The target is a BlaI/MecI/CopY family transcriptional regulator from a Gemmatimonadales bacterium.

Target sequence: MNGLPEDVRTFLHQHVDSVEQLEVLLLLWRAPERGWTSEEVATAVYSHPSSVVRRLAMLLGQGLLREREPGCYQYAPRTADLHDTVTRLDHTYRERRVAVVTLIASKPIENVRAFSDAFRIRRKKEE

Starting minibinder sequence: SSRKRILRLKMRELEEDYTQFLRWFDRMERENDENDAELYFLMEYIKNQYEEVMEDIRELLRRQ

Co-folded model of the target and the binder:
């Protein structure tokens, strides 16, 4: 058992598919009054604008960001409860870094295993 | 074929996630003492998991 708070664990499962997504979210959360371009975010999280654009679009669609103007993103969670969870996520990440990253990195691995298993079942029928 | 294309897309997505994980790990090593055993074991654990599932996809591709 990794011991993470339940709301943080649920949030990670629902909203965070990669360490990059976590770092983009917390970057913007840390400066809630600032608008960011994808280039600025990419520089801050040591990544490329093309990857960051996808992460920002996901966070926008999840109700965690708003676009102040085209290409300018700002932390703007839809609800106070969502904001409280992100705040607890930041604290949890600082205190339990390895546990948080283990949970996040496990998601794409688990998804590929399920995909491969399903793909093999269909292959088996063809034999 | 459609089946090969689906498998290649899954591989690319997996490789992108793996690359971001490795970049994160590299930064953590530079920011922390190099002797952080927990961080090192996490890195090896996650690398082994990625290598395993990547090989699963490669095997499926070979059979197409």
């Amino acid at each position: 058992m990794n011991g993470l708070p339940e709301d943080v664990r649920t949030f990670l499962h629902q909203h965070v598919d990669s360490v990059e997504q976590l770092e983009v979210l917390l970057l913007l959360w840390r400066a809630p009054e600032r608008g960011w371009t994808s280039e600025e975010v990419a520089t801050a999280v040591y990544s490329h604008p093309s990857s960051v654009v996808r992460r920002l679009a996901m966070l926008l669609g999840q109700g965690l960001l708003r676009e102040r103007e085209p290409g300018c993103y700002q932390y703007a969670p839809r609800t106070a409860d969502l904001h409280d969870t992100v705040t607890r996520l930041d604290h949890t990440y600082r205190e339990r870094r390895v546990a948080v990253v283990t949970l996040i990195a496990s998601k794409p691995i688990e998804n590929v295993r399920a995909f491969s298993d399903a793909f093999r079942i269909r292959r088996k029928k063809e034999e | 074929s459609s089946r090969k294309r689906i498998l290649r897309l899954k591989m690319r997505e997996l490789e992108e996630d793996y690359t971001q994980f490795l970049r994160w790990f590299d930064r953590m090593e530079r920011e922390n003492d190099e002797n952080d055993a927990e961080l090192y074991f996490l890195m090896e654990y996650i690398k082994n998991q990625y290598e395993e599932v990547m090989e699963d996809i490669r095997e499926l591709l070979r059979r197409q």

All structures and effects on binding were computed from a model's assessment of the interface, and none was measured.

The first design, Q20L/L42S/I57M, left predicted affinity about the same and was not kept. Binder L20 lay against target E20 as the glutamine had, while M57 held on to target V112 but lost F115. Binder L42 had covered target V98, V101 and T102, whereas serine only grazed V98. The binder's M43 moved onto V98, which may have compensated.

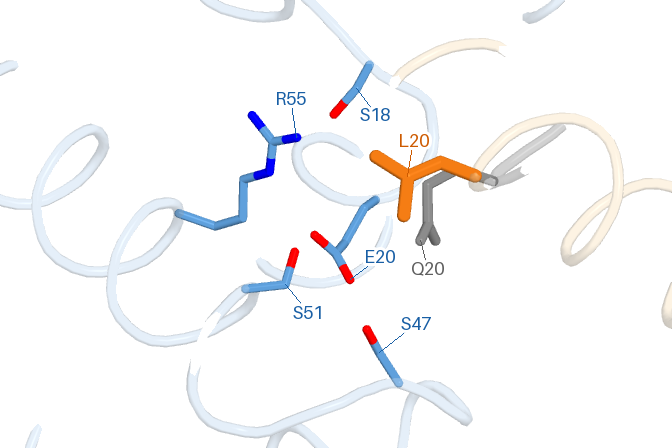
Q20L beside target S18, E20 and R55, with the old side chain in gray, the new one in orange and target residues in blue. In every panel, a dashed line is a polar contact in that particular model; the discussion ignores those that don't recur across predictions.

For K10Y/L42M/Q64L, also made from the start, the predicted effect was strongly negative. The original side chains had rested on the target's F115 (K10), V98, V101 and T102 (L42), and F119 (Q64). The new binder could not be placed reliably, so the loss cannot be traced to one substitution.

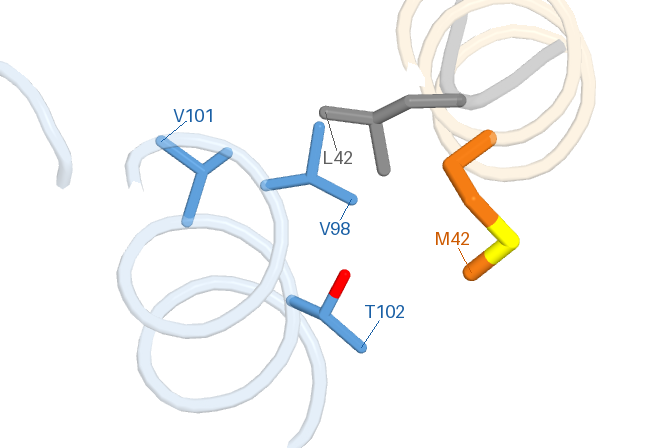
L42M with target V98, V101 and T102.

R3K/M28V/L42K was expected to reduce affinity. Binder K3 stayed on target F119 but lacked arginine's salt bridge to E126, and the shorter V28 scarcely reached target R97. K42 retained only target V98 and brought a charge to a largely nonpolar patch. Any of these could have contributed.

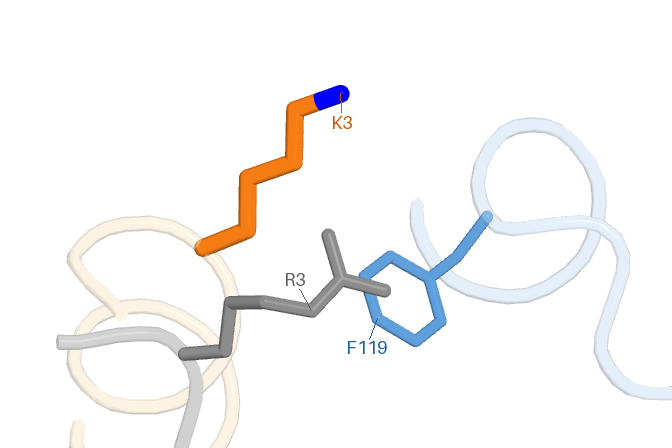
R3K near target F119, with the old binder laid onto the new pose.

M28F/Y50F/R63Q was neutral in the prediction, so the starting design stood. Binder position 28 shifted from target R97 to V98, F50 reached target A105 as well as I109, and Q63 added a hydrogen bond to target R123. Meanwhile binder L42 lost target V101 and T102, so gains and losses may have cancelled.

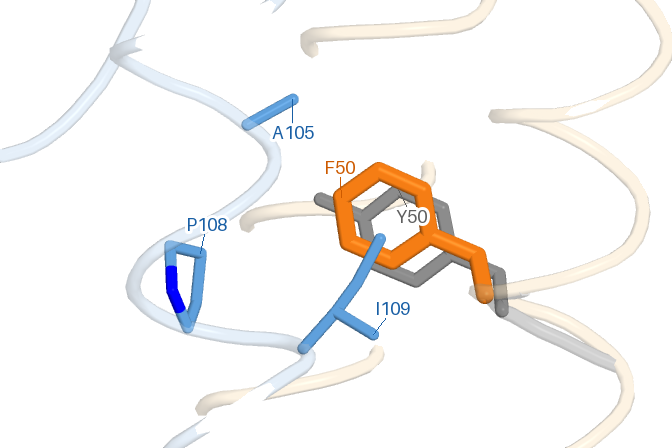
Y50F with target A105, P108 and I109.

The single binder substitution D17H had a positive predicted effect and became the best design so far. The aspartate had formed a salt bridge with target R55; histidine instead lay against target P108, and the binder's nearby L14 gained target P108 and I109. Closer packing around the proline appears to have been worth more than the ion pair.

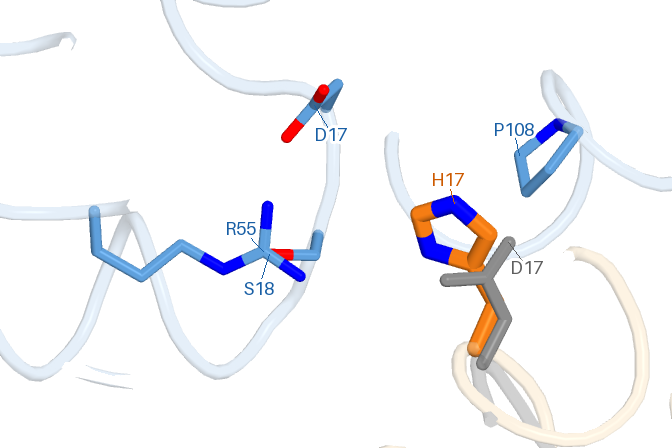
Binder D17H among the target's D17, S18, R55 and P108.

Changing that histidine again, with H17F, was expected to reduce affinity. Phenylalanine kept target P108 and added S18 and A105, so the extent of local contact does not explain the result. Perhaps this partly polar site suits a smaller ring that can hydrogen bond. Farther away, binder R63 lost its backbone hydrogen bond with target R123. H17 stayed.

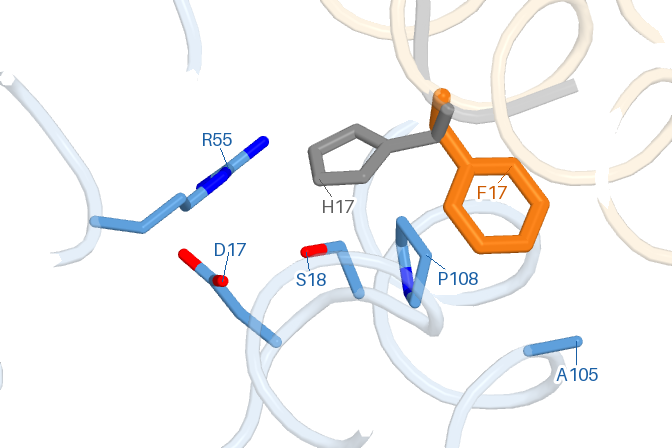
H17F with target S18, A105 and P108.

R3D/M43L/Q64V was expected to enhance affinity, and all three substitutions were carried forward with H17. Binder D3 kept the contact with target F119 and formed salt bridges to R122 and R123, a natural match for an acid where there had been another arginine. V64 touched target R123 as well as F119, while position 43 had no steady contact before or after. The charge reversal is the most plausible contributor, though it was not tested alone.

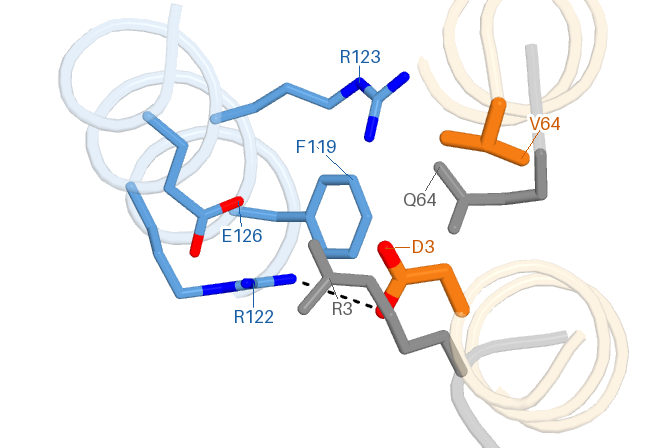
R3D and Q64V with target F119, R122, R123 and E126.

With W24F/I46T/V53E, the predicted effect was negative. Binder W24 had spanned target V19, R97 and V101 and hydrogen bonded to Y93; phenylalanine, smaller and without the indole NH, kept only V101. T46 merely brushed the surface around target A105. E53 formed a salt bridge to target R113 but gave up valine's contacts with I109 and V112. Nonpolar packing thus thinned at every changed position.

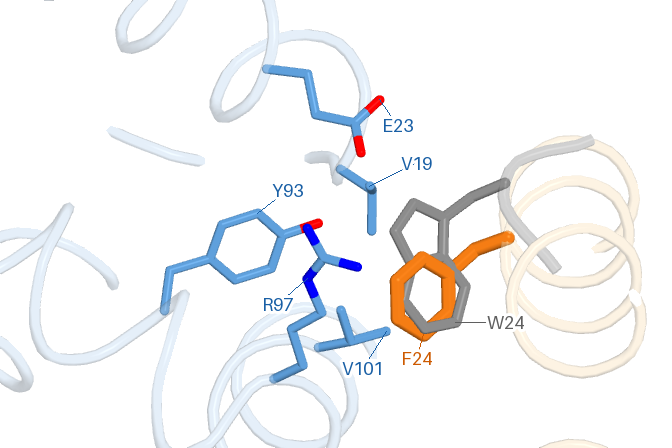
W24F with target V19, Y93, R97 and V101.

A large reduction in affinity was predicted for Q20N/D56T/E59F. Binder Q20 had hydrogen bonded to target E20, and D56 had paired with target R120, which E59 only skimmed. Shortening the amide and removing the acids could have undone these polar links, but no dependable model of the complex emerged to confirm it.

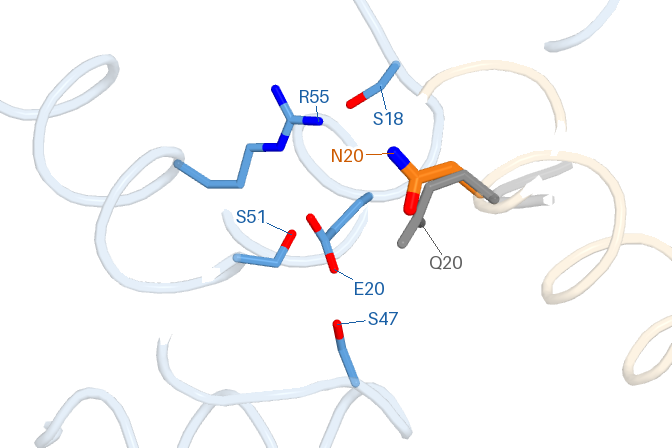
Q20N with target S18, E20 and R55.

M28F, this time alone, had a negative predicted effect. Both methionine and phenylalanine rested against target R97, and no contacts changed elsewhere, so they offer no explanation. A flexible side chain may simply fit beside that arginine better than a rigid ring.

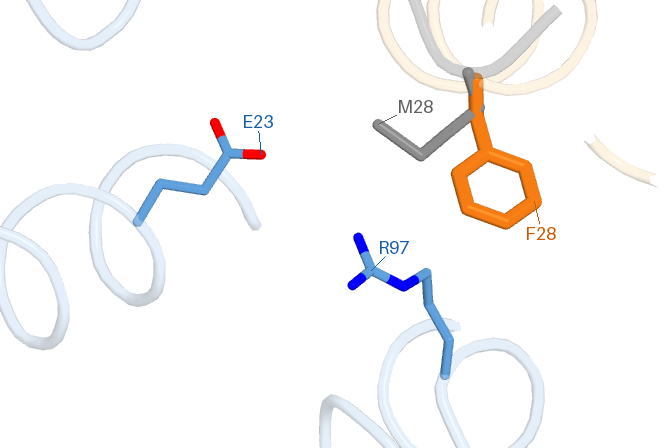
M28F with target E23 and R97.

V53E on its own was expected to reduce affinity. Glutamate again traded contact with target I109 and V112 for a salt bridge to R113, and binder L14 came away from target P108 and I109. Binder Y50 gained target I109 and a hydrogen bond to the A105 backbone, but in this setting the new interactions apparently did not repay the lost packing.

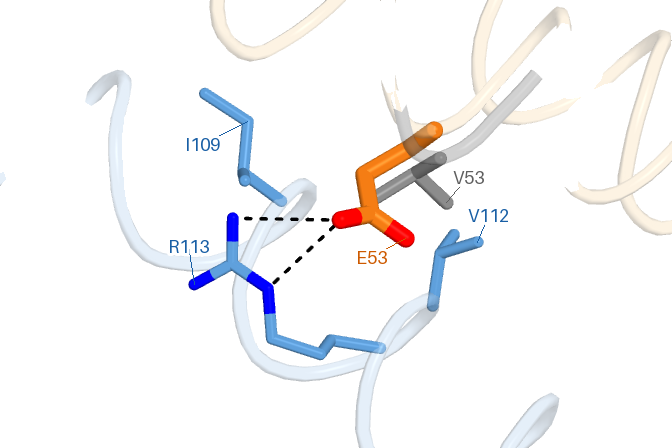
V53E with target I109, V112 and R113.

The predicted effect of L14V/E38M/I46E was strongly negative. Binder L14 had covered target P108, I109 and V112, E38 had touched target V98, and I46 had sat on target A105. The new binder's placement was uncertain. Shortening one hydrophobic side chain and charging another, both opposite a nonpolar surface, is a reasonable guess at the cause.

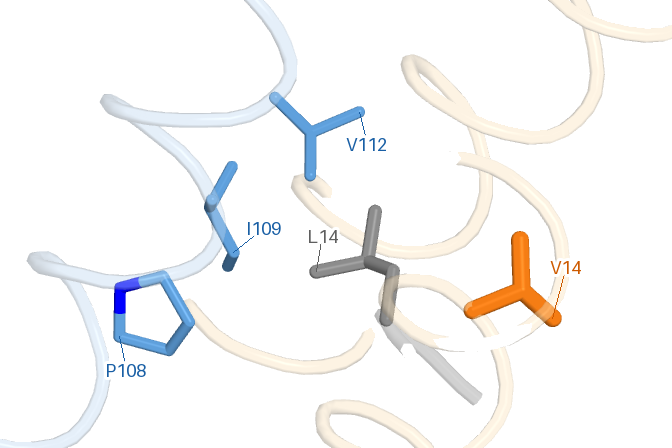
L14V with target P108, I109 and V112, the variant laid onto the earlier design's pose.

I6E/Y45D/I57V was expected to lower affinity. Binder E6 still met target F115, although a carboxylate is a poorer partner for a phenyl ring than isoleucine. D45 lost tyrosine's glancing contact with target T102 and S106, and the shorter V57 hardly reached target V112. The salt bridge from binder D3 to target R123 also disappeared.

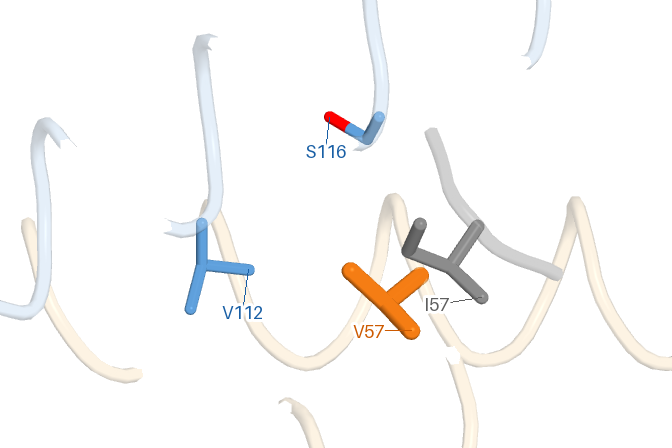
I57V with target V112 and S116.

For L39D/Y50F/V53E the predicted effect was positive, making this the best design so far. Binder Y50 had only grazed target I109, whereas F50 settled across A105, P108 and I109. D39 made firmer contact with target V98, which binder L43 now reached too, and E53 paired with target R113. Since V53E alone had been unfavorable, L39D, Y50F or both must have made the difference. Plausibly, the ring without its hydroxyl supplied the nonpolar cover lost with the valine.

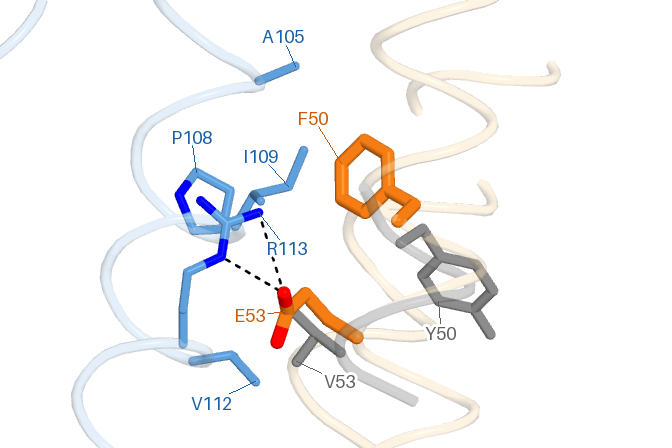
V53E and Y50F with target A105, P108, I109, V112 and R113.

Made on that new background, K10R/R23Q/R27I was expected to reduce affinity. Binder R10 lay on target F115 just as lysine had. However, Q23 lost the salt bridge to target E20, and I27 lost both the bridge to target E23 and the contact with Y46. Removing the positive charges opposite this acidic patch is the likelier cause.

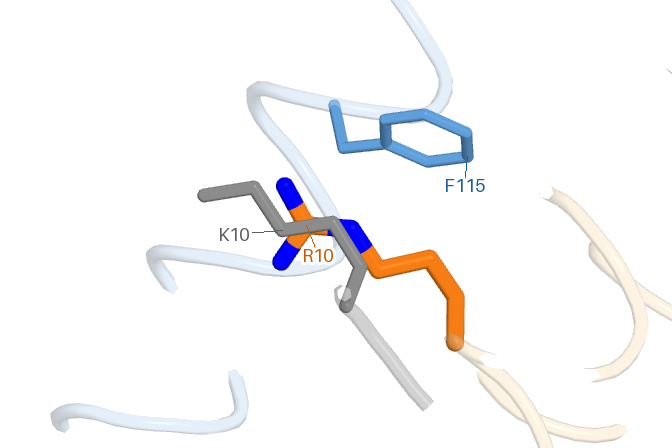
K10R beside target F115.

F50R/L60F/V64K had a strongly negative predicted effect, and the complex could not be modelled with confidence. It put a charge where binder F50 had covered target A105, P108 and I109, a bulkier ring where L60 had fitted against target S116, F119 and R120, and a lysine where V64 had touched target R123. Burial of charge, crowding and repulsion are all possible explanations.

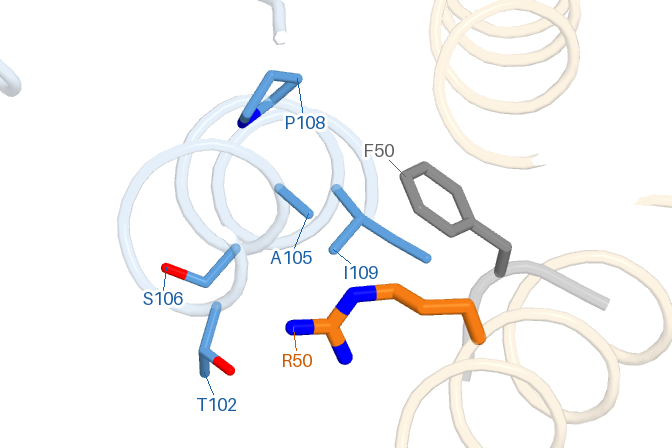
F50R with target A105, P108 and I109.

Reduced affinity was predicted for L14E/M28F/L43A. Binder E14 remained on target V112, but now set an acid against a hydrophobic side chain. F28 gained a hold on target V98 as the small A43 largely let go of it, and binder Q20 lost its packing with target E20. M28F had been unfavorable alone on an earlier background, so the cost may have been shared.

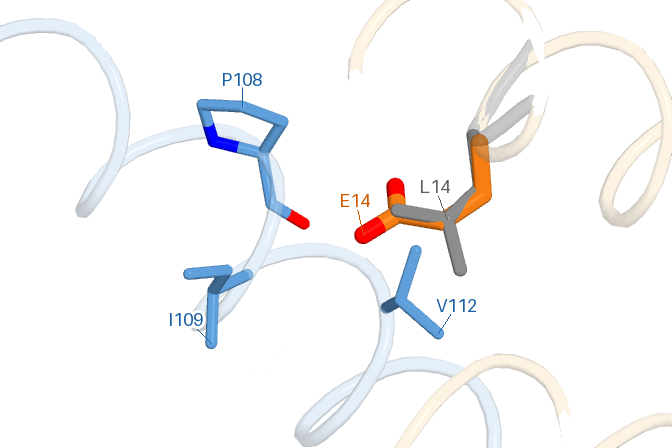
L14E with target P108, I109 and V112.

L14R/Q49R/D56N was expected to reduce affinity sharply. Binder position 14 moved from target V112 to I109, R49 lost glutamine's contact with target I109, and the neutral N56 no longer paired with target R120. Together the substitutions made the binder more positive opposite a helix bearing target R113 and R120, which probably worked against it.

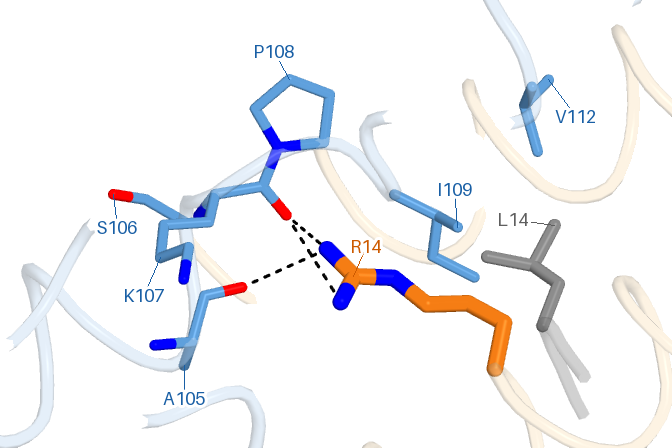
L14R with target P108, I109 and V112.

With L7E/E53Y/D56N, the predicted effect was strongly negative. Binder L7 had lain against target F115 and F119, while E53 and D56 had paired with target R113 and R120. No reliable binding arrangement was found, so one can only infer that charging the leucine's position and removing those acids was costly.

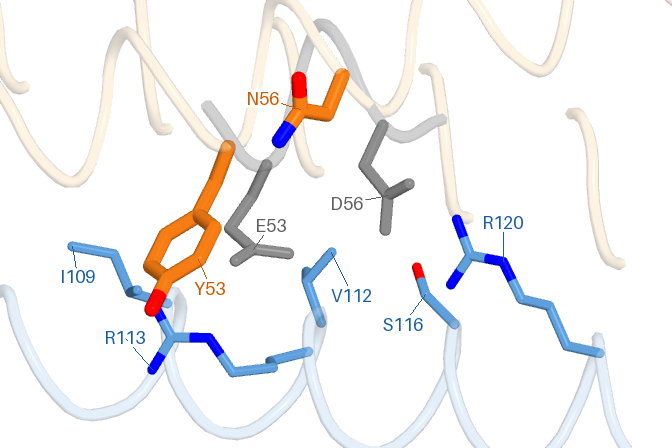
E53Y and D56N with target R113, S116 and R120, the variant laid onto the earlier design's pose.

The best design overall carried R3D/D17H/L39D/M43L/Y50F/V53E/Q64V. Its interface was modelled with confidence, and its predicted binding was far better than that of the start.

Final sequence: SSDKRILRLKMRELEEHYTQFLRWFDRMERENDENDAEDYFLLEYIKNQFEEEMEDIRELLRRV

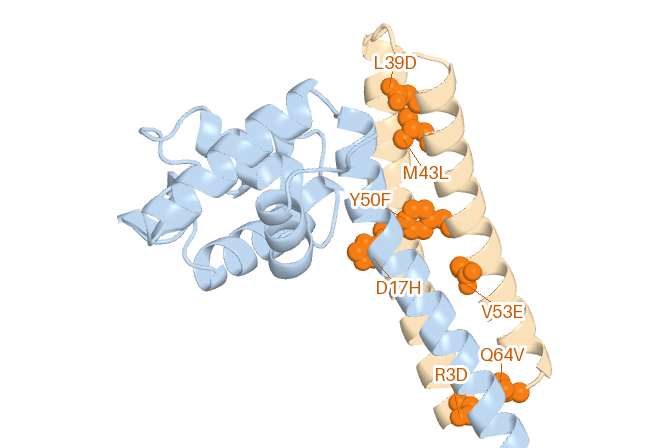
The final complex, with the target in pale blue, the binder in pale orange and side chains that differ from the start as orange spheres.

The predictions favor a binder that covers the target's nonpolar stripe from V98 to F119 with well-fitted, mostly hydrophobic side chains. Binder I6 and L7 meet target F115, L60 and V64 meet target F119, L14 and I57 meet target V112, and F50 covers target A105, P108 and I109. Rings with a polar group appear to suit the mixed sites: binder W24 lies on target V19, R97 and V101 while bonding to Y93, and binder H17 touches target P108 while bonding to the backbone of target D17. That histidine has the cleanest support, having outperformed both aspartate and phenylalanine in single substitutions.

Around this core, the predictions favor complementary charge: acids at binder 3, 16 and 56, facing target R122 and R123, R54 and R55, and R120 respectively, and arginines at binder 23 and 27, facing target E20 and E23. Glutamate at binder 53 pairs with target R113, but was part of an improvement only alongside L39D/Y50F. The predictions disfavor phenylalanine at binder 17 or, on its own, at 28. They also argue against charges at binder 6, 7, 14, 46 or 50, a smaller ring at 24, and removal of the acid at 56 or the arginines at 23 and 27, although these lessons are less certain because they come from combined substitutions.